Side-chain substitutions in a minibinder against a Rhodococcus trifolii DUF732 protein

The site on the DUF732 domain-containing protein from Rhodococcus trifolii posed a problem of mixed chemistry. Its helices displayed aromatic and aliphatic side chains among amides and acids, so a binder had to cover the greasy surface while leaving the polar groups with partners or access to water. The starting design was a 70-residue minibinder with two helices.

Target sequence: MEFLQYLYPGATTFVQAVSEVFPFTTEDQAQSFVGYAIGLCAVEENAGAGVVESLRETTPVEFEKNYGLAITQDVANVVVDRYGSVCEEG

Starting binder sequence: SDDDDDSDETIRRLRENFDEIVESMEEKMGRISERFERRGDDEELARRQEAFLSRFKTQVESHIAALASA

The predicted pose of the binder on its target:
């Protein structure tokens, strides 16, 4: 997370929240969650929070498809509930 | 209908915003890489940064595809 913490100081808070429901085994896994969250920030800014909410149910499919990670809907809910920490500085 | 035009404009803005995010990431990563260059560790860092950017761009395309099909 070294360079991601520099780029997105709020990523640490987000990763801590996800870690409560998903035990990371590699740094790449944590980075994938942060990358997805950054994507949600852009979707919110350009298309609105309602569009972000519509992605909640498809988040597990996207994680498996794009990162090879099998996550539960509970983990996906944390991601969609907490991505905002990554969008803001600190 | 006009709904299709609105979706295309939203997707274009989203793609432009993603391009800006990637450029910002690359600029900041370059500053970090300069620090590691002095110590000879820059190849490992560059590889990790490139892997992250590649995955991020893939995820961006998935987000755009999901919105286009909505």
């Amino acid at each position: 997370m070294e360079f991601l913490q520099y780029l997105y100081p709020g990523a640490t808070t987000f990763v801590q929240a996800v870690s409560e429901v998903f035990p990371f085994t590699t740094e790449d896994q944590a980075q994938s969650f942060v990358g997805y969250a950054i994507g949600l920030c852009a979707v919110e800014e350009n298309a609105g929070a309602g569009v972000v909410e519509s992605l909640r149910e498809t988040t597990p499919v996207e994680f498996e498809k794009n990162y090879g990670l099998a996550i539960t809907q509970d983990v996906a809910n944390v991601v969609v509930d907490r991505y905002g920490s990554v969008c803001e500085e600190g | 209908s006009d709904d299709d035009d609105d979706s295309d404009e939203t997707i274009r803005r989203l793609r432009e915003n993603f391009d800006e995010i990637v450029e910002s990431m690359e600029e900041k990563m370059g500053r970090i890489s300069e620090r590691f260059e002095r110590r000879g560790d820059d190849e490992e860092l560059a590889r990790r940064q490139e892997a992250f950017l590649s995955r991020f761009k893939t995820q961006v395309e998935s987000h755009i595809a999901a919105l286009a099909s909505a």

All structures and binding changes described here were computed predictions, and none was measured in the lab. Each mutant was made from, and compared with, the best design up to that point, called the baseline.

In the starting model, the binder's first helix laid Leu14 and Phe18 against target Ala42, and Met29 and Ile32 against target Phe3. From the second helix, Phe52 and Phe56 covered target Gly35, while Gln59 hydrogen-bonded to target Tyr67.

The Leu14Arg/Gln59Glu mutant was predicted to bind far more weakly. Binder Leu14 had rested on target Ala42, Val43 and Asn46, and binder Gln59 on target Tyr36 and Tyr67. Burying charge at either place was probably costly, but the mutant could not be placed reliably and the two effects could not be separated.

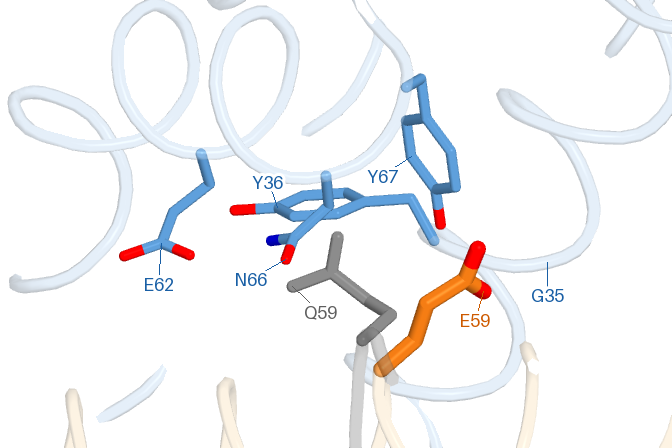
Gln59Glu, overlaid on the baseline pose, with the old side chain in gray, the new one in orange, and target residues including Tyr36 and Tyr67 in blue. Here and below, any dashes link polar atoms that lie close in one sampled model; the discussion ignores those that don't recur across predictions.

Met29Ala/Thr58Ile ranked about the same and was not kept. Alanine gave up most of the methionine's packing on target Phe3 and Leu7, and isoleucine, like threonine, only grazed target Asn66. Binder Arg55 lost its salt bridge to target Asp28, but new contacts, including binder Ile21 with target Ile38, may have compensated.

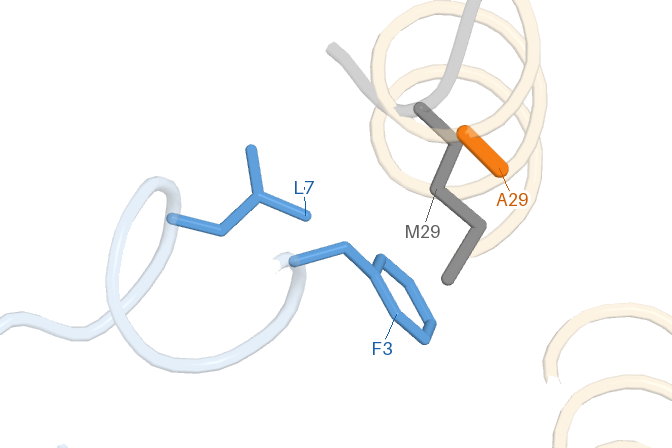
Met29Ala beside target Phe3 and Leu7.

With Arg13Asn/His63Ile, predicted affinity fell. The shorter asparagine lost the arginine's hydrogen bond to the backbone of target Asn46. Binder His63 had lain on target Tyr36 and Gly39, whereas isoleucine met target Leu55 and Glu62. The whole binder shifted, so the cost may have been spread across the interface.

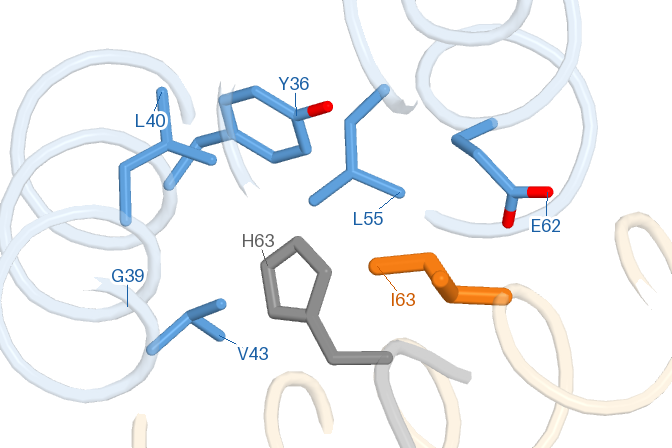
His63Ile among target Tyr36, Gly39, Leu55 and Glu62.

Arg13Asn/Phe18His ranked worse. Besides removing the same arginine, it put a smaller, polar ring where binder Phe18 had covered target Gly39 and Ala42, which offer no side-chain hydrogen bonds. That mismatch was a plausible contributor, although there was no dependable model of the complex to confirm it.

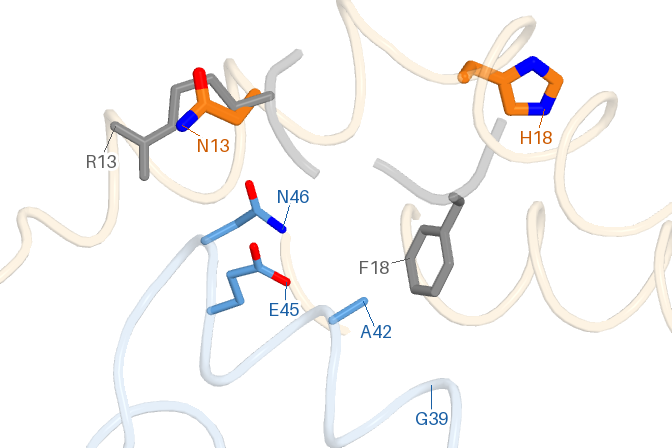
Arg13Asn/Phe18His, overlaid on the baseline pose, near target Gly39, Ala42, Glu45 and Asn46.

Thr10Val/Phe52Trp was predicted to weaken binding. Binder residue 10 moved its contact from target Ala47 to Val51. Binder Phe52 had fitted among target Phe3, Leu4, Gln31 and Gly35; tryptophan left Gly35 and reached target Leu7, Val34 and Ile38. Meanwhile binder Leu14 and Phe18 came off target Ala42, suggesting that the wider local contact came at the expense of packing elsewhere.

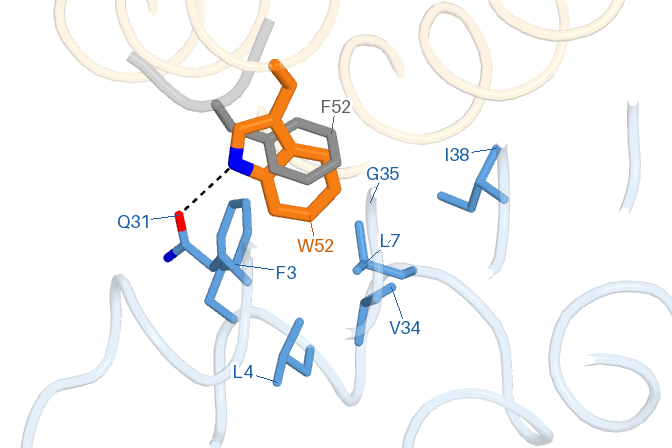
Phe52Trp surrounded by target Phe3, Leu4, Leu7, Gln31, Val34, Gly35 and Ile38.

Predicted affinity also fell for Lys28Ser/Gln59Ala. Both substitutions shortened side chains that had touched the target: binder Lys28 had leaned on target Leu7, and alanine could not replace the glutamine's hydrogen bond to target Tyr67. The mutant's placement was too uncertain to show what contacts remained.

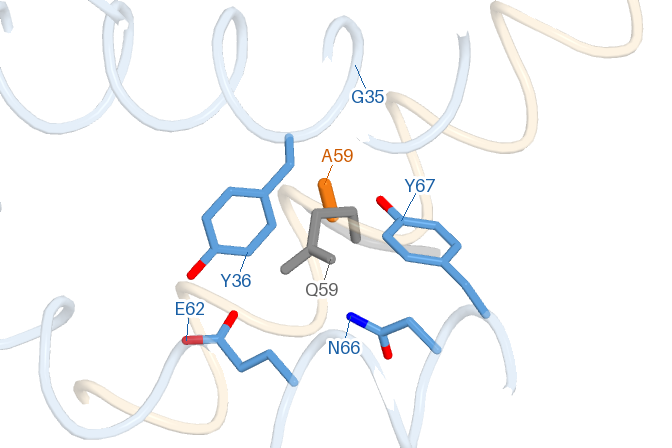
Gln59Ala near target Tyr36, Asn66 and Tyr67.

The Met29Asn/Gln49Glu mutant was predicted to bind more weakly. Both original side chains had touched target Phe3, and a short amide and a carboxylate were probably poor neighbours for that ring. This was an inference from chemistry, since no reliable pose emerged.

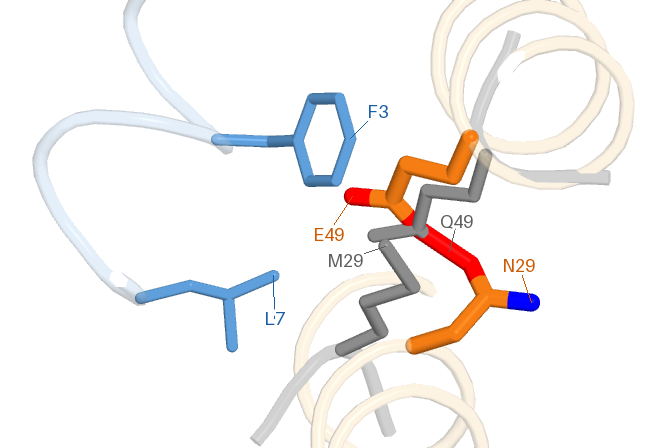
Met29Asn/Gln49Glu with target Phe3 and Leu7.

Ser24Arg/Thr58Ile was predicted to bind more tightly and became the baseline. Binder Ser24 had made no lasting contact, but the long, positively charged arginine lay against target Glu89 and formed a salt bridge with it. Binder Ile58 again only brushed target Asn66. The salt bridge was the clearest structural change, though Ser24Arg was never tested alone.

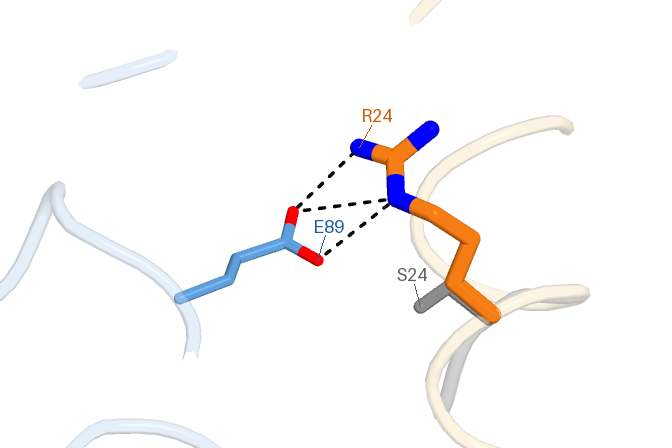
Ser24Arg beside target Glu89.

Against this baseline, Arg31Thr/Phe52Leu ranked far worse. Binder Arg31 had scarcely reached target Tyr6, whereas binder Phe52 had been enclosed by target Phe3, Leu4, Gln31 and Gly35. Leucine may have been unable to replace a flat ring lying over glycine, but no trustworthy pose was obtained, and a cost from threonine, a poor helix former, remained possible.

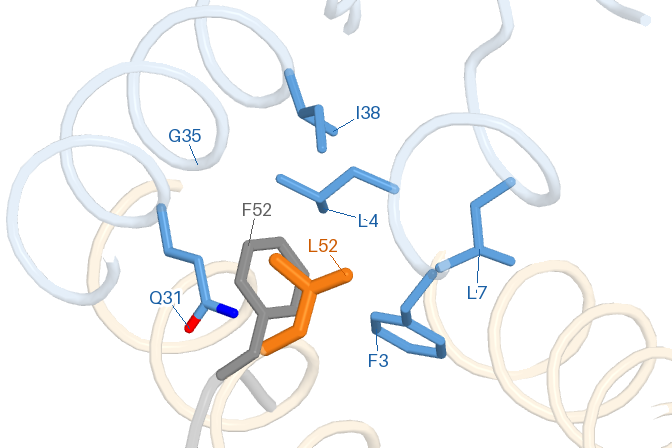
Phe52Leu with target residues including Phe3, Leu4, Gln31 and Gly35.

Arg13Leu/Phe52Ser was predicted to weaken binding. Serine hydrogen-bonded to target Gln31 but gave up the ring's packing, and binder Leu13 only skimmed target Ala47 and Val51. The binder shifted, bringing its Thr10 and Leu14 onto target Val51. The new polar contact apparently did not make up for the lost nonpolar burial.

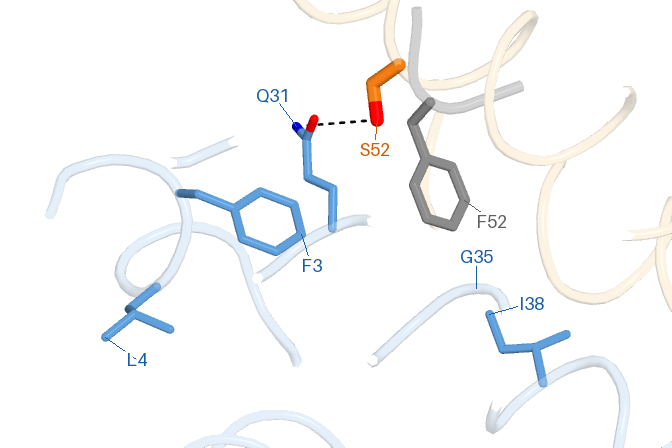
Phe52Ser near target Phe3, Leu4, Gln31, Gly35 and Ile38.

Met29Ala/His63Leu left predicted affinity essentially unchanged and was not carried forward. Leucine kept the histidine's contact with target Tyr36 and also covered target Gly39. Alanine lost target Phe3 and Leu7, but binder Met25 now reached that Phe3 and binder Lys28 met target Tyr6. As before, neighbours seemed to compensate for the missing methionine.

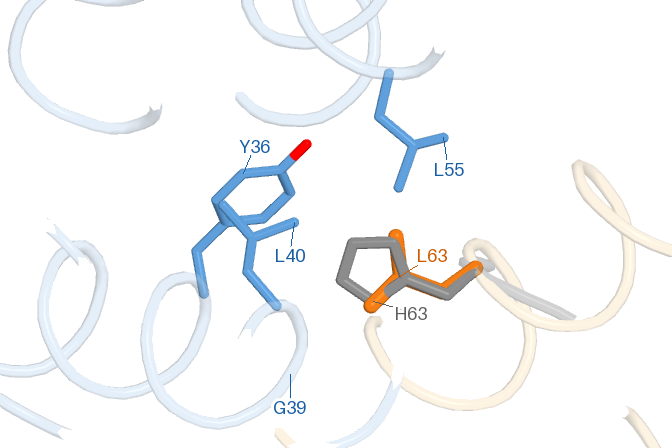
His63Leu among target Tyr36, Gly39, Leu40 and Leu55.

Ile21Leu/Met25Ile ranked worse. Binder residue 21 stayed in marginal contact either way. The flexible binder Met25 had reached target Leu7, Tyr8 and Ile38, while the shorter, branched isoleucine only grazed the first two. Binder Arg24 also lost its packing against target Glu89. Preserving hydrophobicity was evidently not enough in this region.

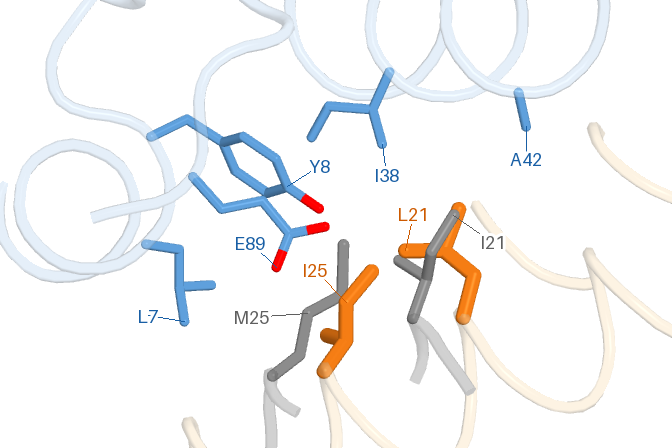
Ile21Leu/Met25Ile with target Leu7, Tyr8, Ile38, Ala42 and Glu89.

For Met25Leu/Gln59Leu, predicted affinity fell. Binder Leu25 retained only target Tyr8, and binder Leu59 kept target Tyr36 but lost both the packing and the hydrogen bond with target Tyr67. Each leucine seemed to do only part of the earlier job, lacking methionine's reach in one case and glutamine's amide in the other.

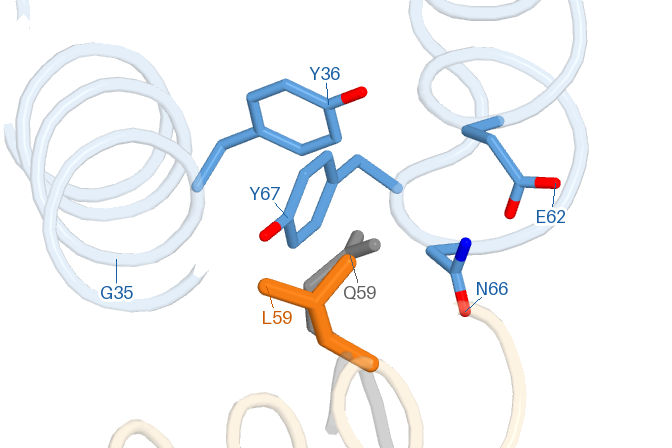
Gln59Leu near target Tyr36, Asn66 and Tyr67.

The Phe52Ile/Ala66Arg mutant was predicted to bind far more weakly. Isoleucine touched target Gln31 and Val34 but lost target Phe3, Leu4 and Gly35. Arginine reached target Thr58 and formed a salt bridge with target Glu62, yet the binder shifted and its Phe18 left target Gly39 and Ala42. Every mutant replacing binder Phe52 had ranked lower, which suggested a need for that particular shape, although each carried a second substitution and the losses did not follow side-chain size.

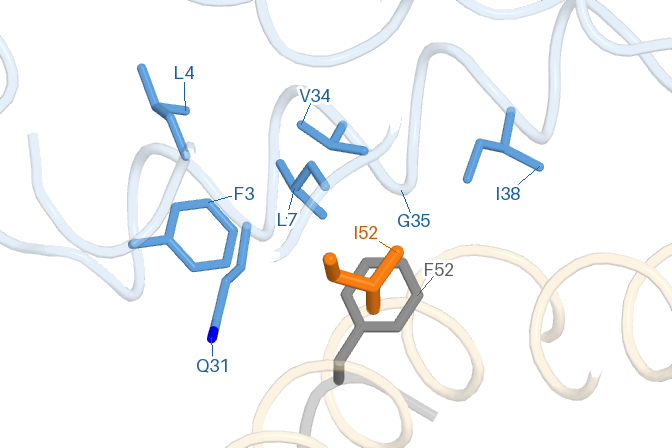
Phe52Ile with target residues including Phe3, Leu4, Gln31, Val34 and Gly35.

Ile32Phe/Ala66Phe was predicted to strengthen binding and became the baseline. Binder Phe32 kept the contacts with target Phe3 and Tyr6 and added target Glu2. At the other end, where alanine had hardly reached target Glu62, binder Phe66 covered target Ser54, Leu55 and Thr58. Binder Ile58 and His63 also settled against target Asn66 and Val43, respectively. Both rings plausibly buried more surface, but their shares of the gain were unknown.

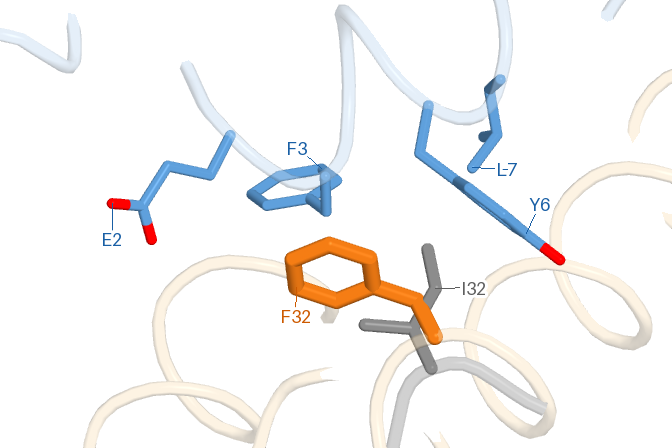
Ile32Phe beside target Glu2, Phe3, Tyr6 and Leu7.

Ile21Lys/Met29Ser ranked worse than that baseline. Lysine turned a marginal contact into packing on target Ala42 and a salt bridge with target Glu45, while binder Asn17 switched its hydrogen bond from target Asn46 to Glu45. Serine kept target Phe3 but lost target Leu7, and binder Phe52 came away from that Phe3. Looser hydrophobic packing may have outweighed the new charge pair.

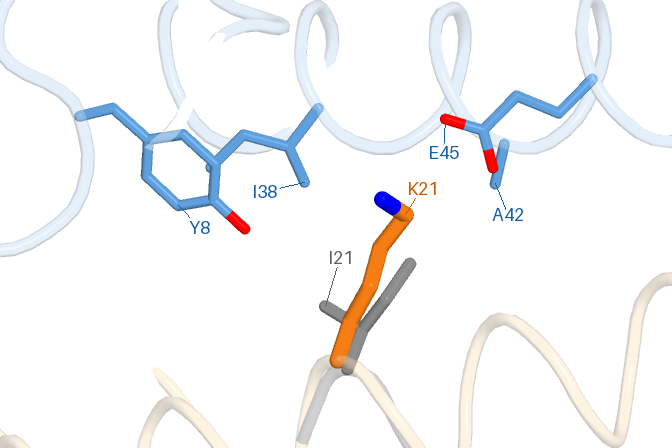
Ile21Lys near target Tyr8, Ile38, Ala42 and Glu45.

With Asp3Ala/Ser7Arg, predicted affinity rose, and this mutant became the baseline. Neither position touched the target consistently before or after, and binder Phe18 lost its contact with target Gly39, so the contacts did not explain the gain. Reducing the negative charge of the binder's N-terminus might have suited this acidic target or steadied the helix.

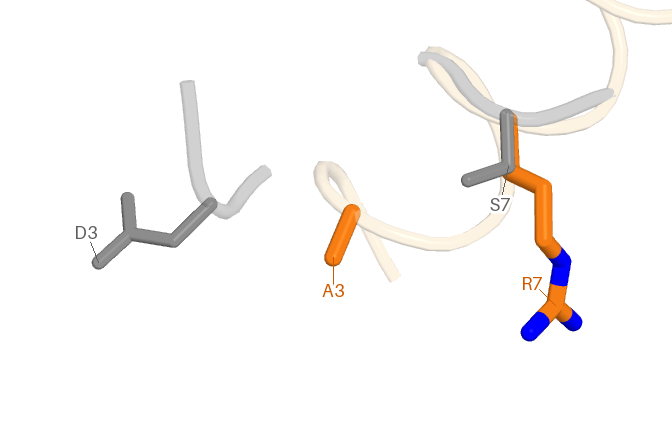
Asp3Ala/Ser7Arg, with the previous binder overlaid on the new pose and no target residue near enough to be drawn.

Ile21Lys/His63Asn ranked about the same and was not adopted. Lysine lay on target Ala42 and formed salt bridges with target Glu45 and Glu89. The smaller asparagine kept target Val43 but gave up target Tyr36 and Gly39, and binder Leu67 lost target Val51. The added charge pairs and the lost packing may have cancelled out.

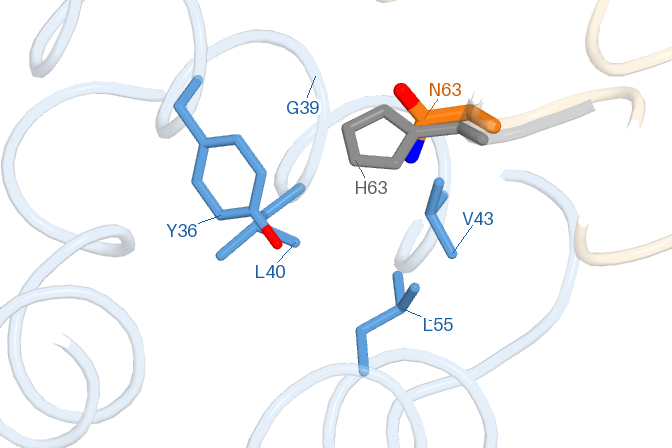
His63Asn among target Tyr36, Gly39, Leu40, Val43 and Leu55.

The best design overall carried Asp3Ala/Ser7Arg/Ser24Arg/Ile32Phe/Thr58Ile/Ala66Phe. It ranked far better than the starting design, and its interface was predicted with confidence.

Final binder sequence: SDADDDRDETIRRLRENFDEIVERMEEKMGRFSERFERRGDDEELARRQEAFLSRFKIQVESHIAFLASA

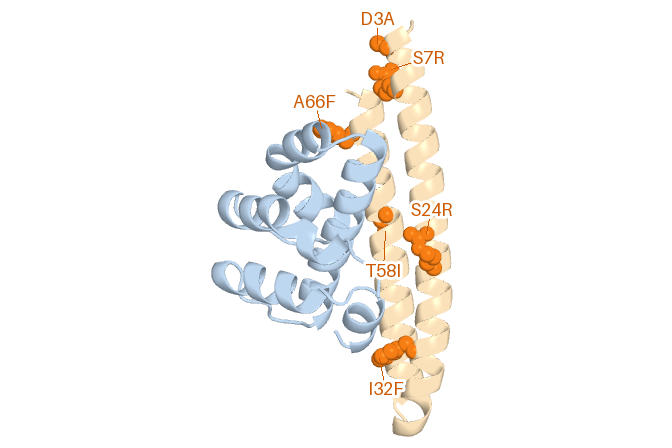
The final complex, with the target in pale blue, the binder in pale orange, and the side chains that differ from the start as orange spheres.

Taken together, the predictions favored keeping the centre of the interface and building outward from it. On the binder, that centre meant phenylalanine at 52 over target Gly35, a long, flexible methionine at 25 against target Leu7, Tyr8 and Ile38, and glutamine at 59 to hydrogen-bond with target Tyr67. Nonpolar binder Leu14 and Phe18 covered target Ala42, and binder Phe56, never varied, covered target Gly35 and Ile38. The favored additions to the binder were aromatic rings at 32 and 66, arginine at 24 facing target Glu89 together with isoleucine at 58, and a less acidic N-terminus. Because substitutions came in pairs, these preferences for single positions remained inferences.

Binder positions 29 and 63 were more forgiving: mutants with alanine at 29, or leucine or asparagine at 63, held their rank, while those with small polar residues at 29 or isoleucine at 63 fell. The predictions argued against charge at binder positions 14 and 59, branched replacements for its Met25, any of the tested replacements for its Phe52, and new salt bridges gained at the expense of existing hydrophobic packing.